The target is a plasmid stabilization protein from Frankia. Its site combines a stretch of strand with a helical surface, where nonpolar side chains lie among charged ones.

Target sequence: MSDLYDVQWSRSARRAIAEELPESVASAVLKLATGPLREEPRRVGKPLHEPFDGLWSARRATYRVIYSIDDDKRLVMIEMVKRRRHSYRP

Starting binder, a nanobody (VHH): QVQLQESGGGLVQPGGSLRLSCAASGSISSSDIVGWYRQAPGKQREPVAISFNDGSITYAEPVKGRFTISRDNAQNKVYLQMNSLKPEDTAVYYCWLLKYPSGTESWGQGTQVTVSS

The predicted pose of the binder on its target:
């Protein structure tokens, strides 16, 4: 079926994967992007509010992926990947 | 599971070249992400080159301009052309594949590259 989104990577996101993130975090981001994000990008994350309209955020314990969705092109552009400092209250 | 087997490693003098090959037991498609990693003695494994599903390629800074990753979809192979080799490139080099849609990572067994005068 041709309903899947294509995933593209910004220069910043590629640099994070190749140079900045720990290997386990980079692997998790890649698996998210090549699976769930391609299949259901609106379920995997949440839309951001002004002034970031048009962007989405998928948050996980150790990282956040910022992306946009273009339904006409069936395209998800991964704009940024950030490692999260995990901080819980006792 | 796709199995990966590297070849083409060896001993080479500084300034020399090597071409690594990676044969996959199954199909490699444009939706898959492929790459090369390396591990030098006493160091953690690190990425060297990654070819993304959108055709974009990223190299680690120490190898930019010297190494080139490529694919051959017809033969299910991935290559790493390594030019202008330096002693610090000495490492075991691993082929890596992330399959779509399974999300399964596959690693090769590694091939030794030694750059020594």
């Amino acid at each position: 079926m041709s309903d899947l989104y294509d995933v593209q990577w910004s220069r910043s996101a590629r640099r994070a994967i190749a140079e900045e993130l720990p290997e386990s975090v980079a692997s998790a981001v890649l698996k998210l992007a090549t699976g769930p994000l391609r299949e259901e990008p609106r379920r995997v994350g949440k839309p951001l509010h002004e002034p970031f309209d048009g962007l989405w955020s998928a948050r996980r314990a150790t990282y956040r992926v910022i992306y946009s969705i273009d339904d006409d092109k069936r395209l998800v552009m991964i704009e940024m990947v950030k490692r999260r400092r995990h901080s819980y209250r006792p | 599971q796709v199995q990966l087997q590297e070849s083409g490693g060896g001993l080479v003098q500084p300034g020399g070249s090597l071409r690594l090959s990676c044969a996959a037991s199954g199909s490699i498609s444009s939706s898959d992400i492929v790459g090369w990693y390396r591990q030098a003695p006493g160091k953690q494994r690190e990425p060297v080159a990654i070819s993304f599903n959108d055709g974009s390629i990223t190299y680690a800074e120490p190898v930019k301009g010297r190494f080139t990753i490529s694919r051959d979809n017809a033969q299910n192979k991935v290559y790493l052309q390594m030019n202008s080799l330096k002693p610090e490139d000495t490492a075991v080099y691993y082929c890596w594949l992330l399959k779509y849609p399974s999300g399964t990572e596959s690693w090769g067994q590694g091939t030794q590259v030694t750059v020594s005068s």

Numbering runs sequentially along each chain and follows no antibody scheme. Every structure and binding outcome here comes from prediction, not measurement. Each step modifies the best design so far, the incumbent, and is judged against it.

The first step, F52D, replaces a CDR2 phenylalanine that rests against the target's Trp9, Arg14, Ile17 and Leu30. Predicted binding is reduced, and the variant cannot be placed reliably. Despite the nearby arginine, a small carboxylate is probably a poor substitute for a ring covering a largely nonpolar patch.

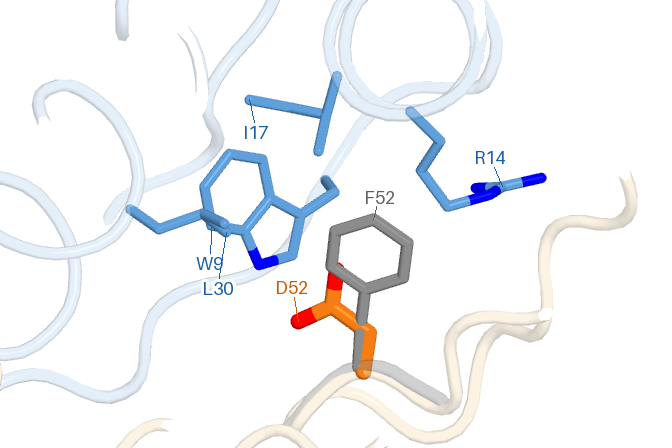
F52D overlaid on the earlier pose beside target Trp9, Arg14, Ile17 and Leu30, with the old side chain gray, the new one orange and target residues blue. These views use one predicted model apiece and draw its polar contacts as dashes; the discussion ignores those that don't recur across predictions.

S56E alters a CDR2 serine lying against target Arg14. The substitution is predicted to weaken binding, and no dependable pose emerges. Glutamate can pair with arginine in principle, but this position may lack the room or geometry.

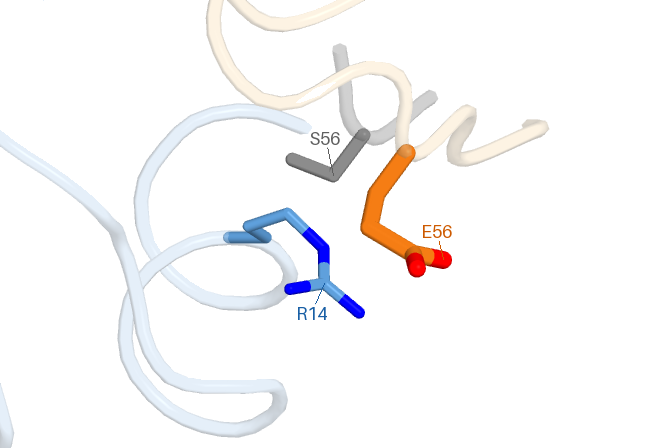
S56E beside target Arg14.

In the same loop, D54Y replaces an aspartate that touches target Gln8 and hydrogen-bonds to the backbone of Trp9. The variant underperforms in silico, with its placement uncertain. A bulky ring presumably cannot reproduce that close backbone contact.

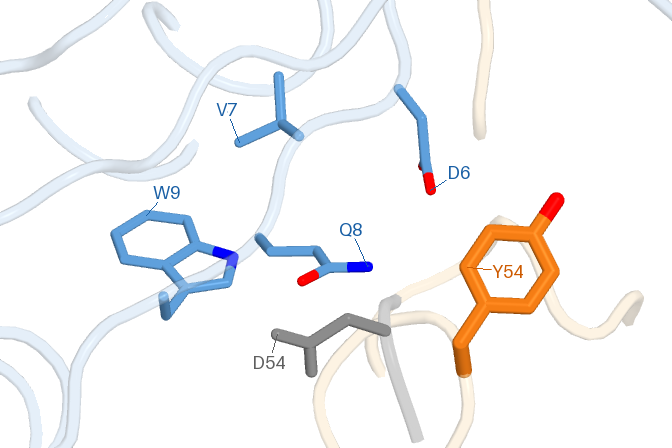
D54Y with target Asp6, Val7, Gln8 and Trp9.

The next step combines N53W and Y100E. Binder Asn53 hydrogen-bonds to the target's Trp9 and Val7 backbone, while Tyr100 in CDR3 lies against target Leu4, Thr34 and Arg38. Predicted binding is reduced, and the complex is poorly defined. Lost hydrogen bonds, lost aromatic packing or both could be responsible.

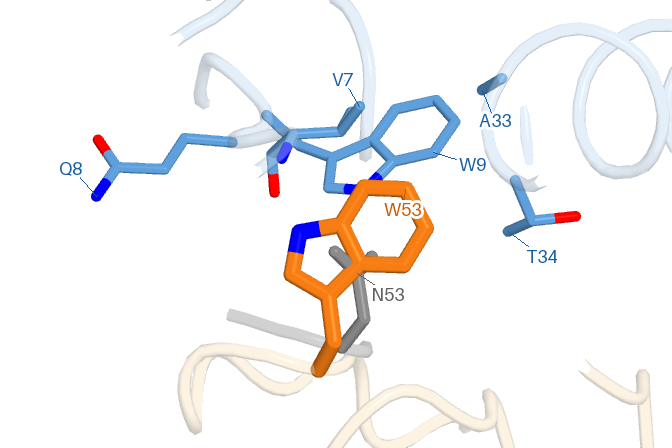
N53W overlaid on the earlier pose, with target Val7, Gln8, Trp9, Ala33 and Thr34.

N53L and D54I put aliphatic side chains at the two CDR2 positions that hydrogen-bond to the target strand. Together they are predicted to weaken binding. No trustworthy pose is available, but neither new side chain can form a hydrogen bond, which suggests that the strand needs polar partners.

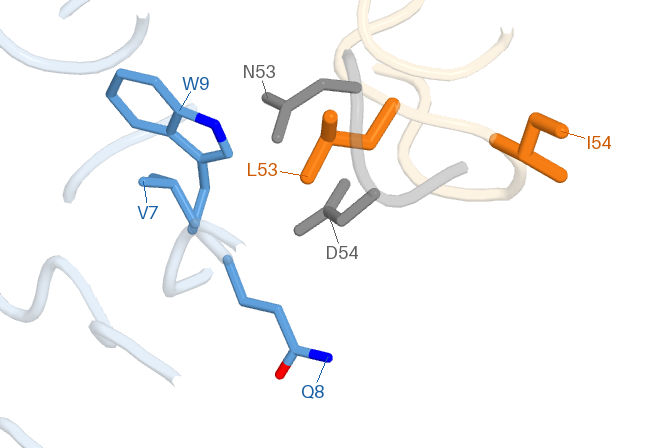
N53L and D54I overlaid on the earlier pose, near target Val7, Gln8 and Trp9.

T58V comes with G103S. Thr58 in CDR2 contacts target Arg14 and Ala18 and hydrogen-bonds to the arginine, while Gly103 in CDR3 only grazes target Lys31. Predicted binding is greatly improved, and the pair enters the incumbent. Val58 keeps the packing without the hydrogen bond. Ser103 meets Lys31 and hydrogen-bonds to target Thr34, while binder Tyr100 loses contact with Leu4. The gain may reflect a better nonpolar fit, the new hydrogen bond or both.

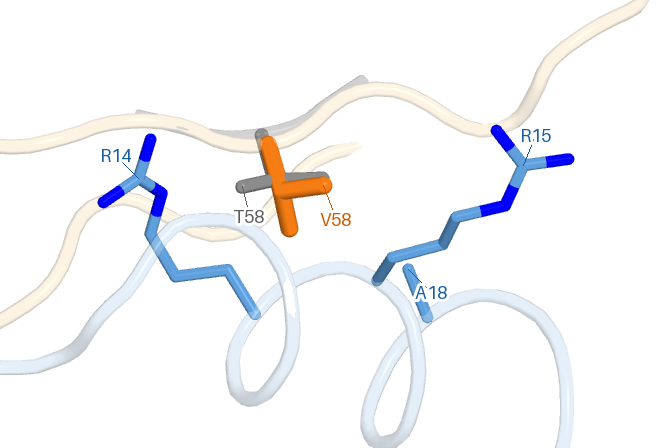
T58V with target Arg14, Arg15 and Ala18.

D54Q returns to the aspartate that engages target Gln8 and the Trp9 backbone. The variant falls far below the new incumbent in silico and has no reliable pose. Polarity alone seems insufficient here, so aspartate's short reach or its charge may matter.

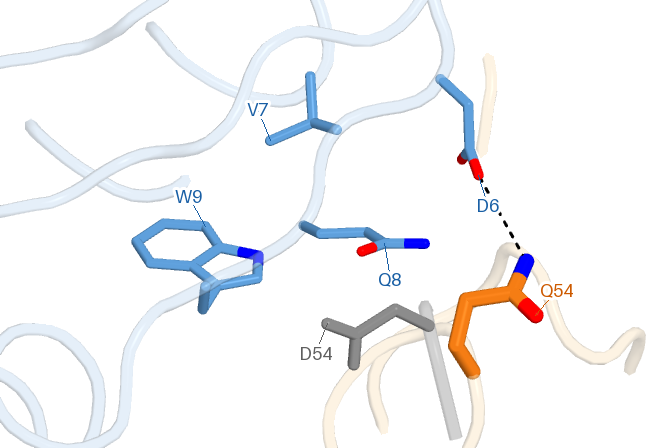
D54Q with target Asp6, Val7, Gln8 and Trp9.

N53S and Y100F shorten the side chain bonded to target Val7 and Trp9 and take the hydroxyl from the ring against target Arg38. Predicted binding is sharply reduced. Ser53 scarcely reaches the strand, although Phe100 contacts Leu4 and Arg38, and binder Leu98 and Ser103 gain contacts with target Lys31. The missing strand hydrogen bonds are a plausible cause, but the two substitutions are not separated.

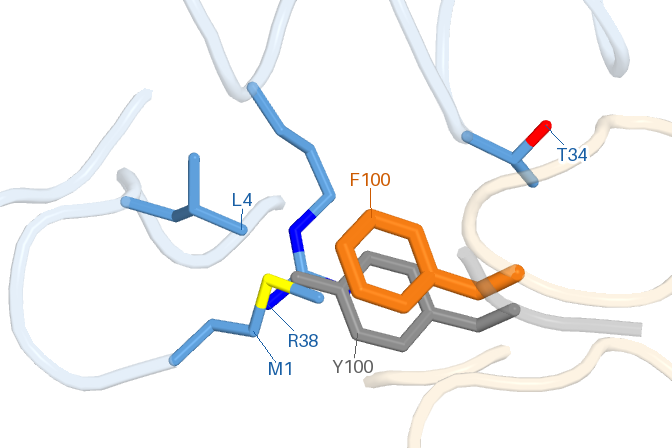
Y100F with target Met1, Leu4, Thr34 and Arg38.

N53Y and S56P change the same strand-binding asparagine and the serine beside target Arg14. This pair is predicted to weaken binding greatly, leaving no credible placement. Tyrosine may crowd the strand, and proline may distort CDR2 by restricting its backbone.

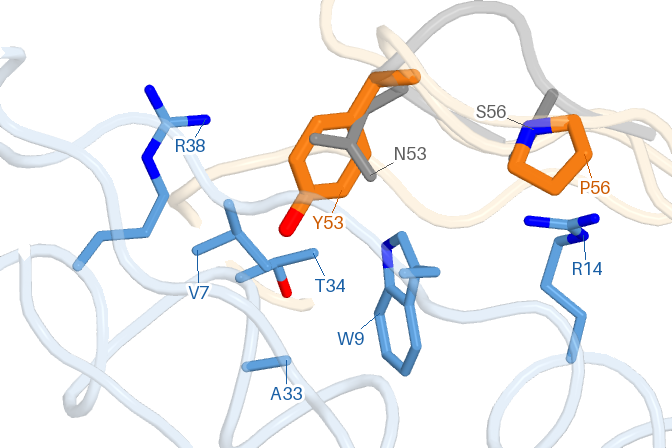
N53Y and S56P overlaid on the earlier pose, with target Val7, Trp9, Arg14, Ala33, Thr34 and Arg38.

P101D replaces a CDR3 proline that only brushes target Thr34. The variant outperforms the incumbent in silico and takes its place. Asp101 forms a salt bridge with target Arg38. Neighbouring Tyr100 gains hydrogen bonds to target Asp6 and the Val7 backbone, and its own backbone bonds to Arg38. Charge pairing and a resettled loop probably outweigh some packing lost by binder Leu98 and Ser103.

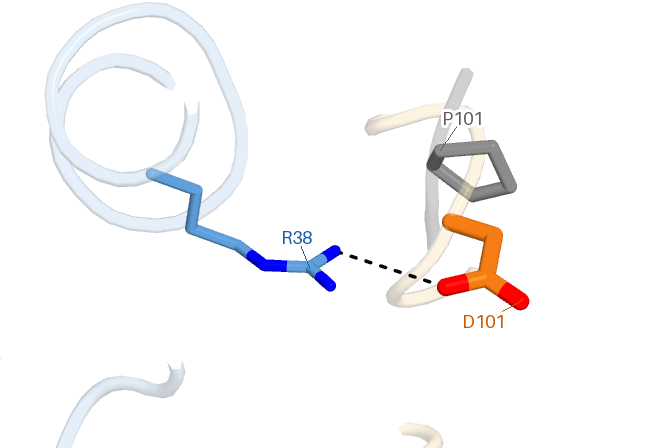
P101D beside target Arg38.

F52D is now tried on this background, where the ring lies against target Trp9, Arg14 and Ile17. Predicted binding is greatly reduced, and the pose is again uncertain. The added CDR3 contacts apparently cannot make up for this nonpolar packing.

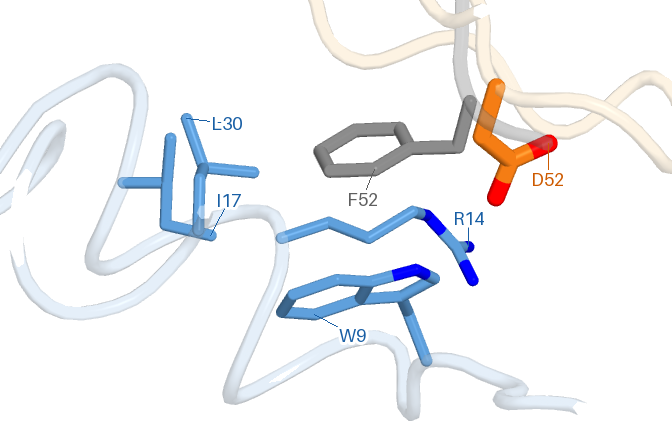
F52D overlaid on the incumbent's pose, with target Trp9, Arg14, Ile17 and Leu30.

I33Q and Y59L follow. Ile33 in CDR1 lightly touches target Leu30 and Thr34, as Tyr59 in CDR2 does target Arg15 and Glu19. The variant underperforms by a wide margin in silico. Both new residues remain marginal to the interface, while binder Tyr37 gains contact with target Glu23 and Tyr100 loses its bond to target Asp6. These modest shifts do not readily explain so large an effect.

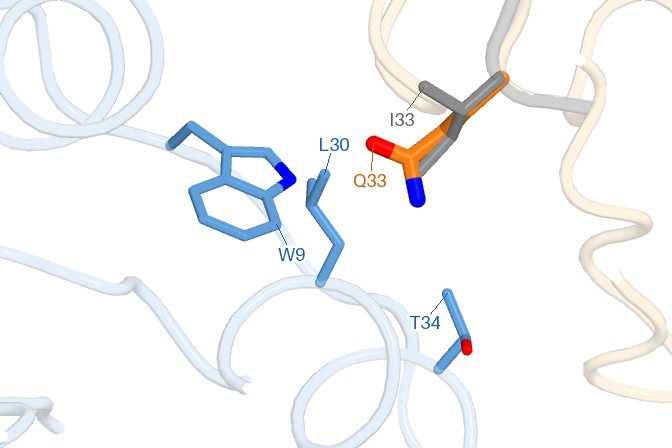
I33Q with target Trp9, Leu30 and Thr34.

Within CDR3, L98Q and D101E replace the leucine against target Leu30 and lengthen the acid paired with target Arg38. The combination is predicted to weaken binding markedly. Gln98 contacts and hydrogen-bonds to target Thr34 instead, and Glu101 hardly meets Arg38. The new bond probably fails to repay the lost Leu30 packing and Arg38 pairing, though their shares are unknown.

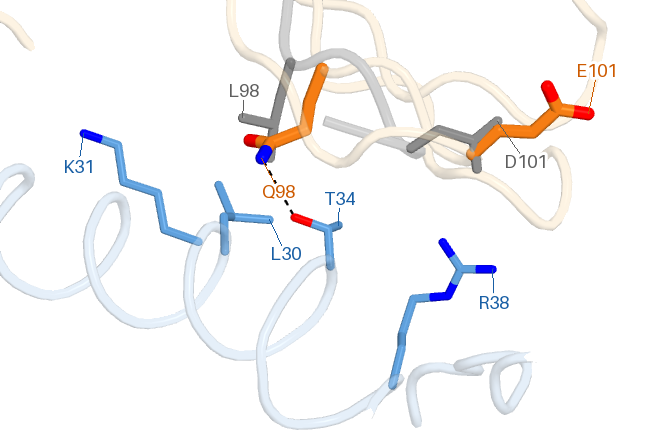
L98Q and D101E with target Leu30, Lys31, Thr34 and Arg38.

I57W enlarges a CDR2 residue that makes only glancing contact with target Arg14. Predicted binding is improved, and the substitution joins the incumbent. Trp57 hydrogen-bonds to Arg14 through its backbone. Framework Lys64 exchanges proximity to the like-charged target Arg15 for a salt bridge with Glu19, and binder Ser103 trades a bond to the target's Gly35 backbone for packing against Thr34. The ring therefore seems to act indirectly, perhaps by adjusting how the loop sits.

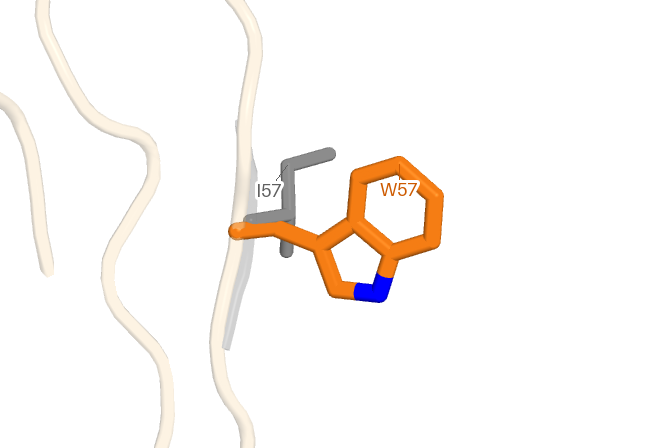
I57W, with no target residue near enough to be drawn.

D101N neutralizes the aspartate that forms the salt bridge with target Arg38. Predicted binding is essentially unchanged, and the incumbent keeps Asp101. Asn101 hydrogen-bonds to the same arginine, suggesting that a short, well-placed polar group matters more than formal charge.

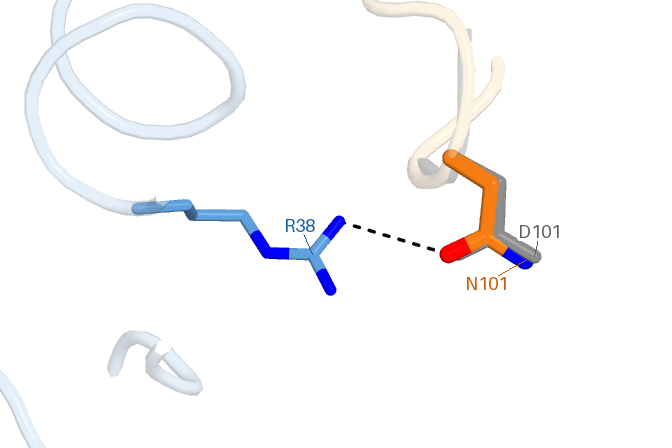
D101N beside target Arg38.

Y100H is paired with S103G. Binder Tyr100 hydrogen-bonds to target Asp6, Val7 and Arg38 and lies against Thr34 and Arg38, while Ser103 touches and hydrogen-bonds to Thr34. Predicted binding is strongly reduced. His100 keeps only its backbone bond to Arg38, Gly103 merely skims Thr34, and binder Lys64 loses its salt bridge. The thinner CDR3 network is the likely cause, with neither substitution isolated.

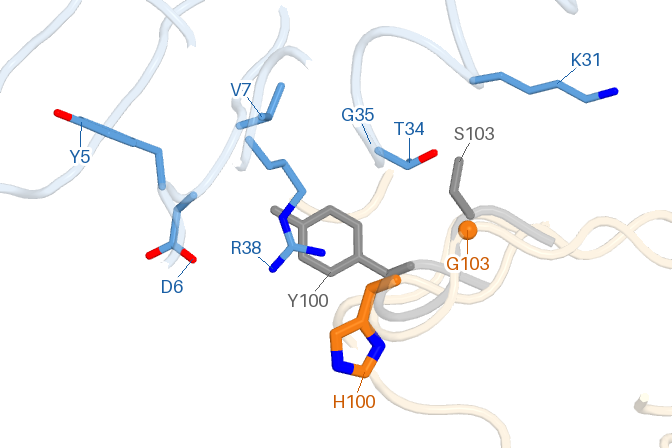
Y100H and S103G with target Tyr5, Asp6, Val7, Lys31, Thr34, Gly35 and Arg38.

I33V and Y59L trim the isoleucine that brushes target Leu30 and Thr34 and replace the tyrosine at the edge of target Glu19. In silico, the variant underperforms substantially. Both new side chains make only faint contact. Binder Tyr100 loses its bond to target Asp6 but gains one to Arg38, and binder Phe52 gains contact with Leu30. The contacts again explain little. Y59L is common to both position 33 variants and may disturb loop support, but it is never tested alone.

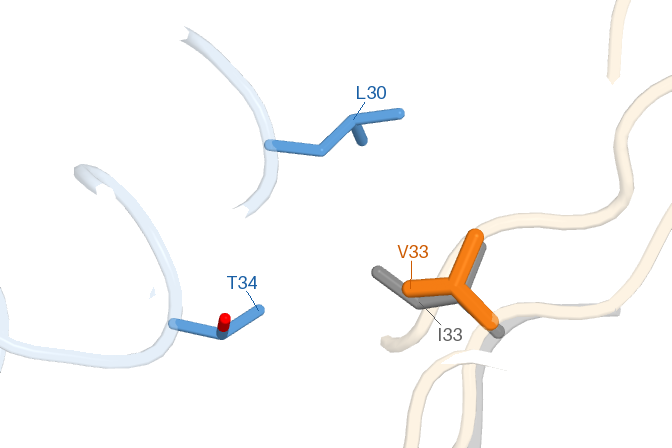
I33V with target Leu30 and Thr34.

The best design overall carries I57W, T58V, P101D and G103S. It far outperforms the starting nanobody in silico, and its interface is modelled with confidence.

Final sequence: QVQLQESGGGLVQPGGSLRLSCAASGSISSSDIVGWYRQAPGKQREPVAISFNDGSWVYAEPVKGRFTISRDNAQNKVYLQMNSLKPEDTAVYYCWLLKYDSSTESWGQGTQVTVSS

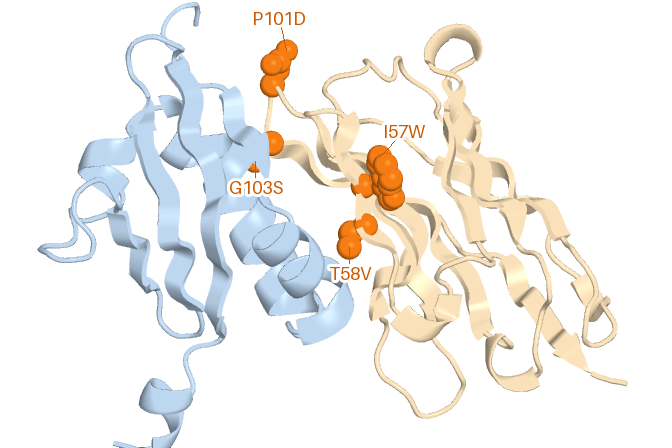
The final complex, with the target pale blue, the binder pale orange and side chains that differ from the start as orange spheres.

Against this target, the predictions favor a CDR2 that combines nonpolar packing with short polar side chains. Binder Phe52 covers the target's Trp9, Arg14 and Ile17, while Asn53 and Asp54 hydrogen-bond to the target strand. Around target Arg14, the favored loop has a small Ser56, Trp57 and Val58, the last supported only jointly with Ser103.

In CDR3, they favor Leu98 against target Leu30, Tyr100 spanning strand and helix, aspartate or asparagine at 101 facing target Arg38, and Ser103 at target Thr34. Salt bridges from binder Arg45, Lys64 and Glu105 to target Glu23, Glu19 and Lys31, respectively, also appear in the model, though these positions are never varied.

The predictions disfavor aspartate at binder position 52, glutamate at 56, and every variant that replaces Asn53 or Asp54. They also argue against changing Ile33 and Tyr59 together, however lightly those residues touch the target. An opposite charge near one of this target's arginines appears useful only where the side chain's length and position let it fit.